Redesigning a minibinder for a transposase zinc-finger domain protein

The surface this binder covers includes a cysteine-bearing loop, a neighboring strand and a stretch of loop rich in aromatic residues. It belongs to a Coprobacillaceae protein containing an IS204/IS1001/IS1096/IS1165 transposase zinc-finger domain. All structures and binding outcomes here are computed, and none is measured.

Target sequence: MNKELLQLFDIKDDDVEFFTVDNKELNYEINIIFKPSRKYCPNCGSIHFINKGNKKRSLVSAPINDKPVKMITYVKRYKCLDCDFSFSDINPIAYDAWSFTRTAIISILNKLKPYNTTYASIARMYGVSSTRIMDIFDTFVRIKKHTLPRVLLIDKFHFFRSTKYKYPSILMNF

Starting binder, 74 residues: NEEKEERKQEGKEMIQFLLDQAKNVLGQDVDDLEKKFDPNNEFHLRYLGELLFPGASDEEIDQFVSDLKEFLSN

Predicted structure:
């Protein structure tokens, strides 16, 4: 069991039920089954909900020794028996719309700081097209500053102040 | 009275800003939560925090809910 491997990707061992590593020709594949984490319905607070199967996702992660890494993650889905709300465990390492791990997104953004790297060089490192790297940059860096007035309106609300990343600040609080 | 209405509007704008960040930046599925969102429902406040901060501990989500409640009450 390579618990140190999970730590390298900032994955908490306590979140993981089971994982495997497969060294394929073109990439490493890491299959991760996350533990059930829902204690109650997020709509009504009921503890009466049923398992409705798994949500499987394929994610790009940081490379190991210049070899790309794909993470295949599984989280549980549920349905509340009291209010009929459908919900799932939240994937602790990825956002729903992105096929990159959260730490991979952060690492890519850090590599895109001026003077060092190009979209093409990062794309080669991660085994993806340059367009996917550009989409990350356009989404997380080029968001216009017009959201700043709302951040200023909540200057007593501490979670935005603790981020090291200017745009969008919510991403960096992870 | 006018001061209270401004505070209510600021609270609504903050909630909508956070929902928009979850949906448009992070791509989280907020449609059902957005339709039903009740700022007096602590489960909704907590779920919003969980969608914004995947992988956060229960204590970190507790802090988010506490901070958000403080903002909404001011």
């Amino acid at each position: 069991m390579n618990k140190e491997l999970l730590q390298l990707f900032d994955i908490k061992d306590d979140d993981v039920e089971f994982f495997t590593v497969d060294n394929k020709e073109l990439n490493y594949e890491i299959n991760i089954i996350f533990k059930p984490s829902r204690k109650y319905c997020p709509n009504c607070g009921s503890i009466h909900f049923i398992n409705k199967g798994n949500k499987k996702r394929s994610l790009v992660s940081a490379p190991i020794n210049d070899k790309p890494v794909k993470m295949i993650t599984y989280v549980k889905r549920y349905k509340c028996l009291d209010c009929d709300f459908s919900f799932s465990d939240i994937n602790p390492i990825a956002y729903d719309a992105w096929s990159f791990t959260r730490t991979a997104i952060i690492s890519i953004l850090n590599k895109l700081k001026p003077y060092n790297t190009t979209y093409a060089s990062i794309a080669r490192m991660y085994g993806v097209s340059s367009t996917r790297i550009m989409d990350i940059f356009d989404t997380f860096v080029r968001i216009k500053k017009h959201t700043l007035p709302r951040v200023l309106l909540i200057d007593k609300f501490h979670f935005f102040r603790s981020t090291k990343y200017k745009y969008p600040s919510i991403l960096m609080n992870f | 009275n006018e001061e209270k209405e401004e505070r209510k509007q600021e609270g609504k704008e903050m909630i909508q800003f956070l929902l928009d960040q979850a949906k448009n930046v992070l791509g989280q599925d907020v449609d059902d939560l957005e339709k039903k969102f009740d700022p007096n429902n602590e489960f909704h406040l907590r779920y919003l925090g969980e969608l914004l901060f995947p992988g956060a501990s229960d204590e970190e989500i507790d802090q988010f809910v506490s901070d958000l409640k403080e903002f909404l009450s001011n």

Each mutant is built from and compared with the reference, the best design so far. All replacements are in the binder.

1. Q28Y, K36R and F43Y together give a large predicted gain. The binder's Tyr28 packs against target Asp96 but gives up the glutamine's hydrogen bond. Its Arg36 rests on target Asn43 and Phe85, which lysine only grazed, and its Tyr43 covers target Tyr40, Cys44 and Gly45 as phenylalanine did. The pose shifts, and binder Leu26 gains backbone hydrogen bonds to target Asp96 and Ala97. Credit cannot be assigned from this mutant alone, and all three replacements enter the reference.

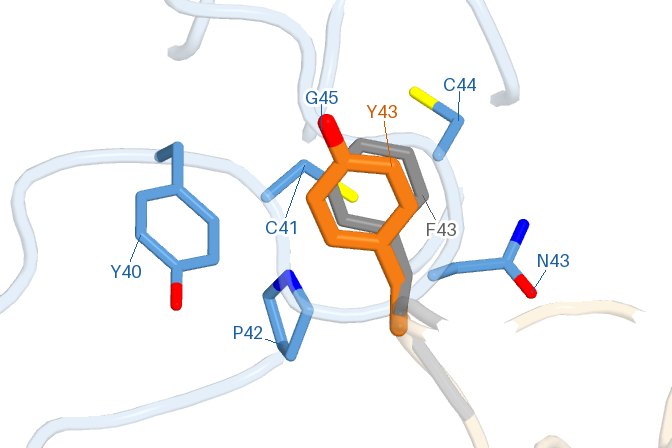
F43Y beside target Tyr40 through Gly45, with the old side chain gray, the new one orange and target residues blue. Each close-up shows one of several predicted models, with close polar atoms joined by dashes; a bond that most other predictions lack is treated as absent in the text.

2. With L26S, computed binding goes down. This helix 1 leucine packs on target Tyr95, whereas serine loses that contact and both backbone hydrogen bonds. The larger hydrophobic side chain probably holds the backbone in place against the target loop.

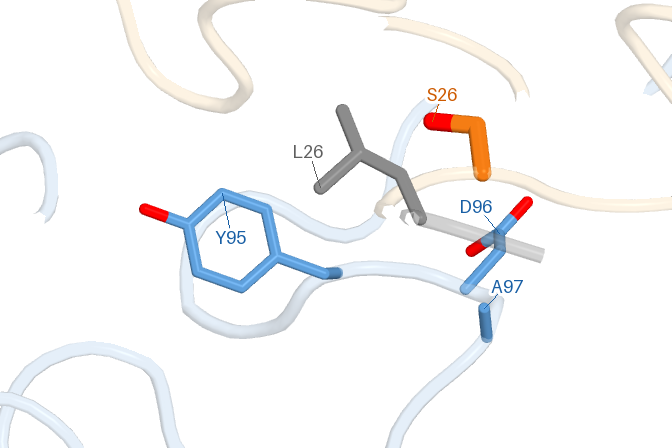
L26S with target Tyr95, Asp96 and Ala97.

3. N40D leaves the prediction essentially unchanged. Neither residue at this binder loop position makes lasting contact with the target, so the added charge seems to matter little. The reference stays.

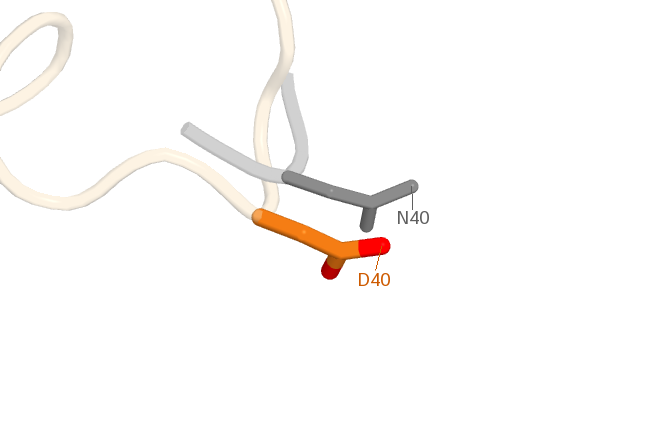
N40D, with no target residue near enough to draw.

4. The mutant carrying R36M and H44Y comes out far behind in the prediction. In the reference, binder Arg36 and His44 both touch target Asn43, the histidine through hydrogen bonds. The mutant has no reliable placement, so its contacts cannot be read and neither replacement can be singled out.

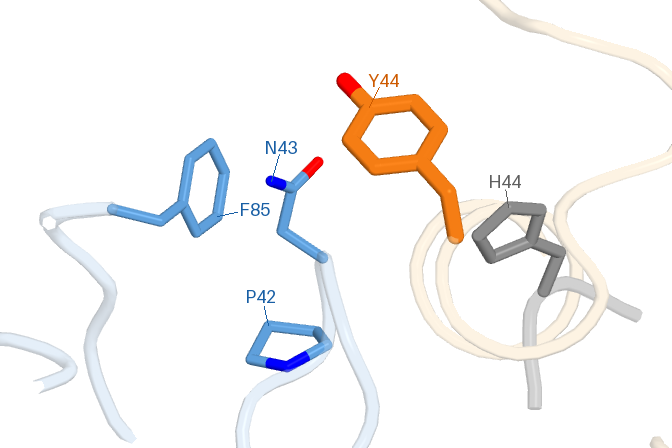
H44Y with target Pro42, Asn43 and Phe85.

5. Combining Y28R, P54F and S73R is computed to be strongly unfavorable. Binder Tyr28 and Pro54 had packed on target Asp96 and Tyr95, respectively, while Ser73 had no stable partner. The complex cannot be modelled with confidence, leaving the cause open.

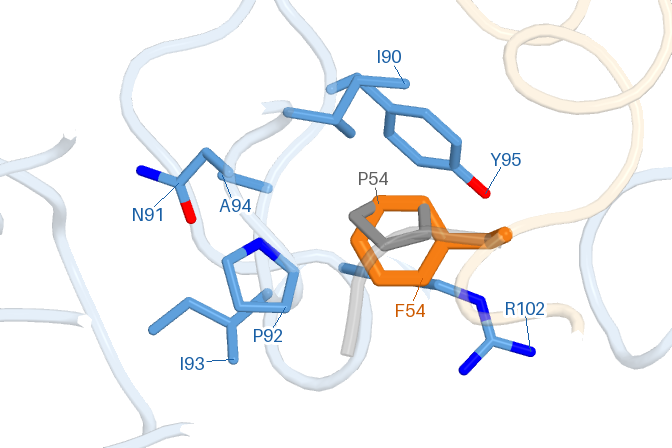
P54F with target Ile90 through Tyr95 and Arg102.

6. E50D with F71T comes out about level in the prediction. The shorter Asp50 of the binder still forms a salt bridge to target Arg38, suggesting that either acid serves. Binder position 71 has no consistent contact before or after. Neither replacement is kept.

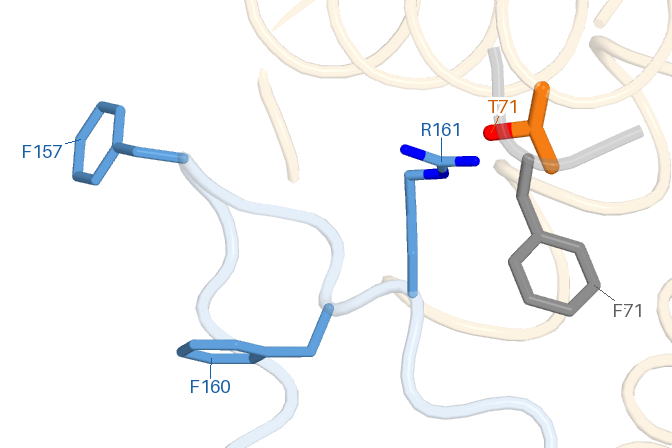
F71T with target Phe157, Phe160 and Arg161.

7. Y28K and E60R bring a large predicted loss. Binder Lys28 leaves target Asp96 despite their opposite charges, and position 60 makes no stable contact in either form. In the shifted pose, binder Leu26 loses its hydrogen bond to target Asp96, and binder Asp29 nears that like charge. Losing the tyrosine is a plausible cause, though it is not isolated here.

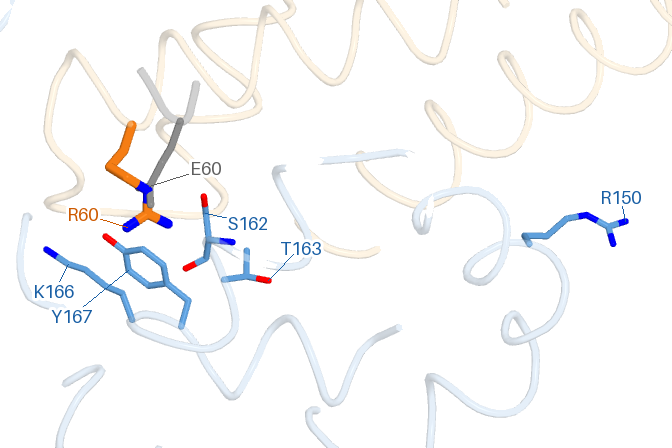
E60R with target Arg150, Ser162, Thr163, Lys166 and Tyr167.

8. L33F is computed to be favorable and joins the reference. From helix 2, phenylalanine packs on target Phe85, which leucine scarcely reached, so the larger ring probably fills a gap. As the pose adjusts, binder Phe17 and Asp67 also meet target Leu153 and Phe159, respectively.

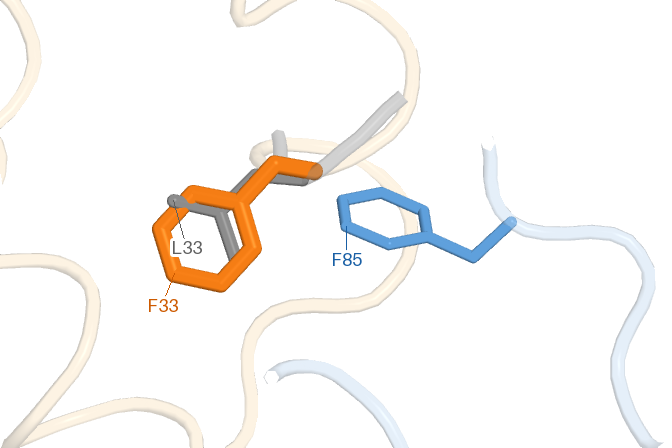
L33F with target Phe85.

9. L26S, made in the new reference, comes out behind in the prediction. Serine again gives up target Tyr95 and the backbone hydrogen bonds. Binder Val25 takes over contacts with target Tyr95 and Ala97 but loses its bond to Trp98, and this rearrangement apparently cannot replace the leucine.

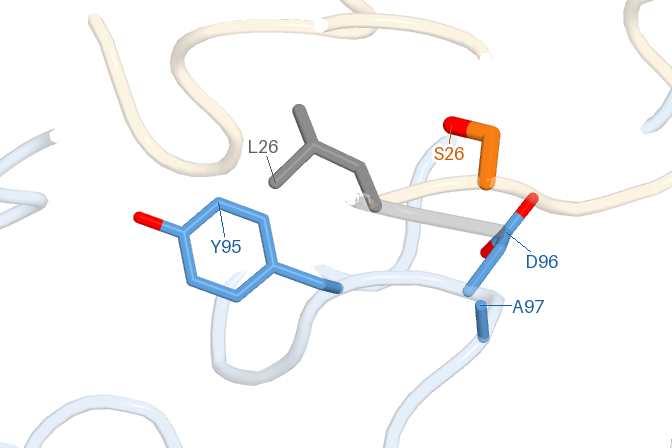
L26S with target Tyr95, Asp96 and Ala97.

10. For Y43F, computed binding holds roughly steady. Both rings cover target Tyr40, Cys44 and Gly45. The hydroxyl thus seems dispensable, which suggests that the first mutant owed its gain mainly to its other replacements. The reference keeps tyrosine.

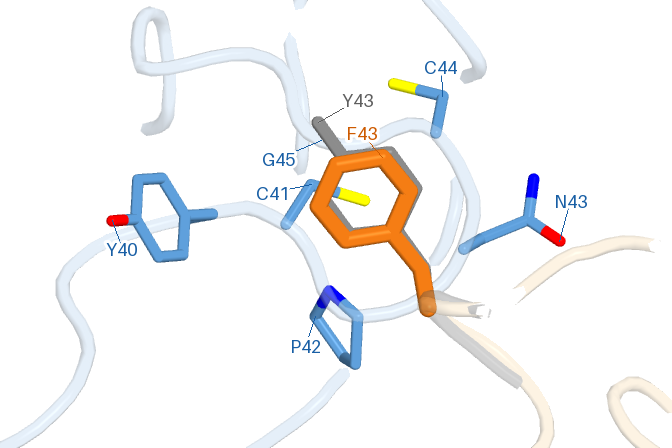
Y43F with target Tyr40 through Gly45.

11. With N1S and N24I, computed binding goes up, and both are carried forward. Neither position holds a contact with the target before or after. Elsewhere, binder Met14, Phe53 and Ala56 gain packing on target Pro149, Phe159 and Tyr165, respectively. The effect may be indirect, and the contacts do not explain how it arises.

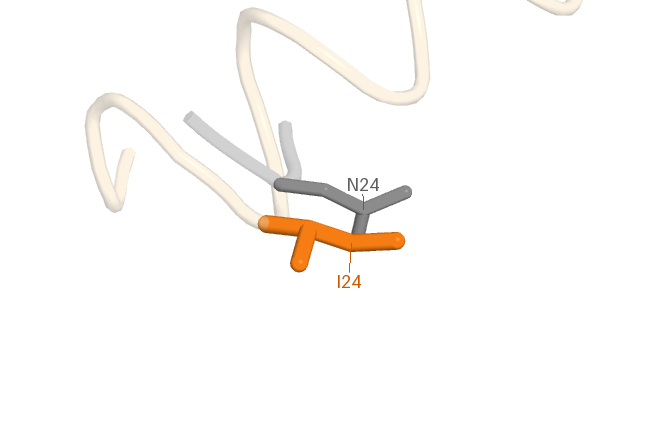
N24I, with no target residue near enough to draw.

12. Y28M produces a large predicted loss. Methionine still packs on target Asp96, but the pose moves, and binder helix 1 loses contacts with target Pro149 and Leu153. The tyrosine's rigid ring may set the binder's orientation in a way that a flexible chain cannot.

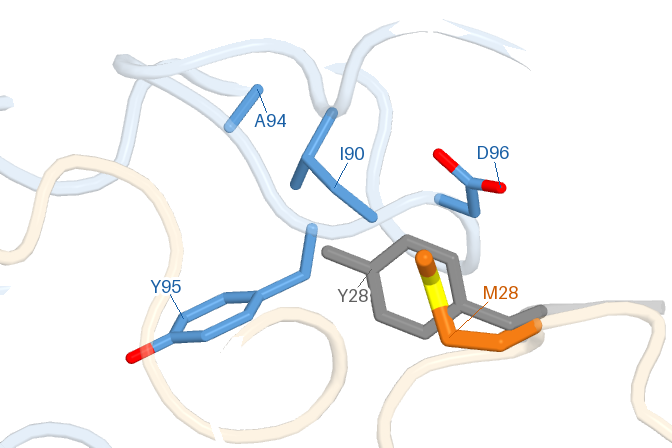
Y28M with target Ile90, Ala94, Tyr95 and Asp96.

13. R36Q sends computed binding sharply down. The binder's arginine packs on target Asn43 and Phe85 and donates a hydrogen bond to the backbone of Cys83. Glutamine makes only a hydrogen bond to target Asn43, and helix 1 contacts loosen. Arginine's reach and flat guanidinium group probably let it span this site.

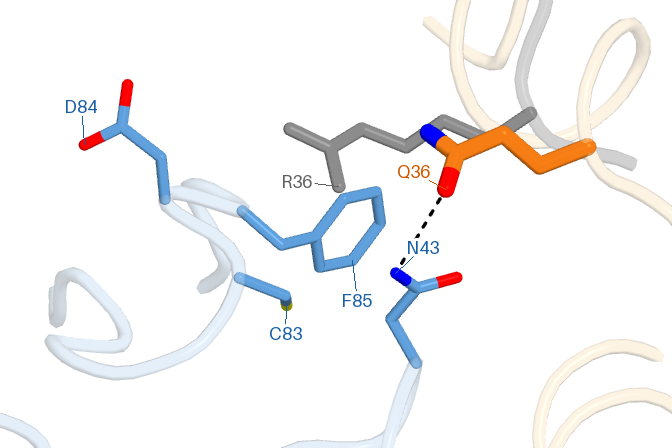
R36Q with target Asn43, Cys83, Asp84 and Phe85.

14. Together, F33K and A56H come out far behind in the prediction. Binder Lys33 abandons target Phe85, while His56 packs on target Tyr165 as alanine did. Helix 1 also loses contacts with target Arg150 and Leu153. The missing ring is the likelier cause, given the result of L33F, but the histidine may contribute.

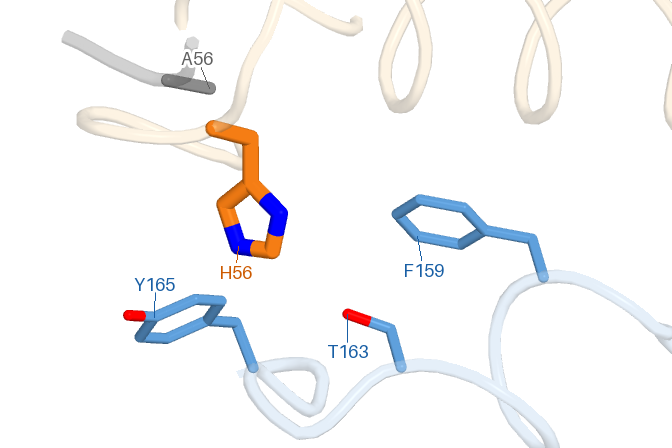
A56H with target Phe159, Thr163 and Tyr165.

15. Pairing R36D with Y43N is computed to be very unfavorable. Binder Asp36 retains none of arginine's contacts, and the small asparagine at binder position 43 only brushes target Pro42, Cys44 and Gly45. Both replacements strip cover from the cysteine-bearing loop, and their shares of the loss are unknown.

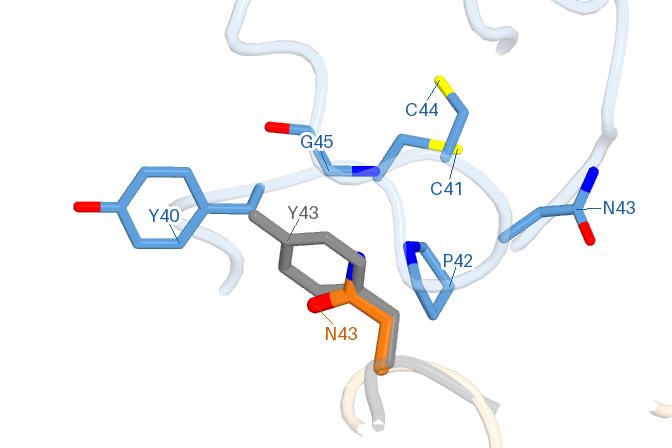
Y43N with target Tyr40 through Gly45.

16. R46Y gives a predicted loss. Old and new side chains alike only skim target Tyr40, so local contacts offer no explanation. Farther away, binder helix 1 loses packing on target Pro149 and Leu153.

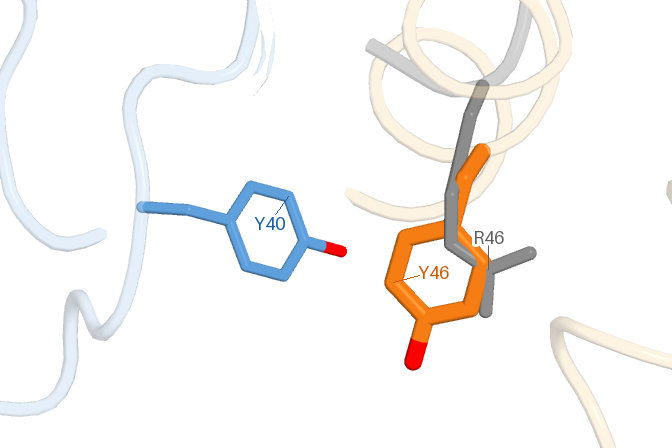
R46Y with target Tyr40.

17. With N41Y, R46W and P54N, computed binding falls steeply. In the reference, binder Asn41 hydrogen-bonds to the backbone of target Asn43, and Arg46 is peripheral. Binder Pro54 packs on target Pro92 and Tyr95, with backbone hydrogen bonds to Arg102 and Tyr165. No dependable pose emerges for the mutant, so the replacements cannot be judged separately.

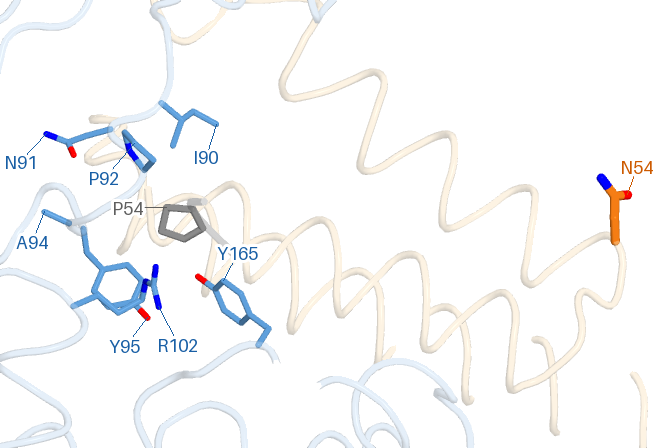
P54N laid onto the reference pose, with target Ile90, Asn91, Pro92, Ala94, Tyr95, Arg102 and Tyr165.

The best design overall is mutant 11, carrying N1S, N24I, Q28Y, L33F, K36R and F43Y. It comes out far ahead of the start in the prediction, with a confidently modelled interface.

Final sequence: SEEKEERKQEGKEMIQFLLDQAKIVLGYDVDDFEKRFDPNNEYHLRYLGELLFPGASDEEIDQFVSDLKEFLSN

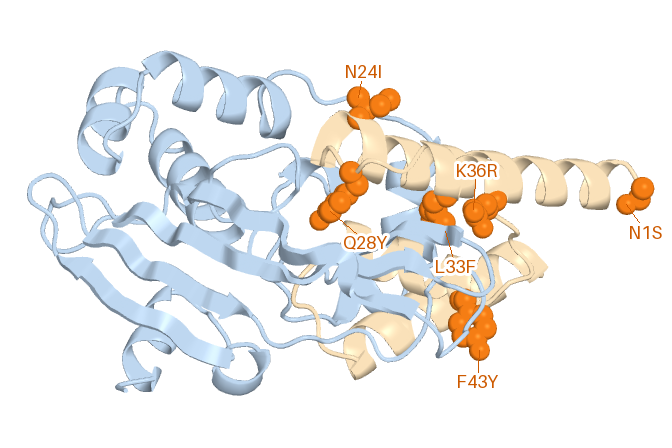
The final complex, with the target pale blue, the binder pale orange and side chains that differ from the start as orange spheres.

On this target, the predictions most clearly favor four binder residues: Leu26 against target Tyr95, Tyr28 against target Asp96, Phe33 on target Phe85, and Arg36 spanning target Asn43, Cys83 and Phe85. At binder position 43, either aromatic ring tested suits the cysteine-bearing loop, and at position 50 either acid pairs with target Arg38. The final model also packs binder helix 1 on target Pro149 and Leu153, and binder Phe53 and helix 4 around target Phe157 and Phe159, though these contacts are largely untested.

The predictions argue against serine at binder position 26, methionine at 28, glutamine at 36 and tyrosine at 46. Combined mutants give less certain grounds to avoid positive charge at 28 or 33 and a small polar residue at 43, and to leave the binder's Asn41, His44 and Pro54 in place.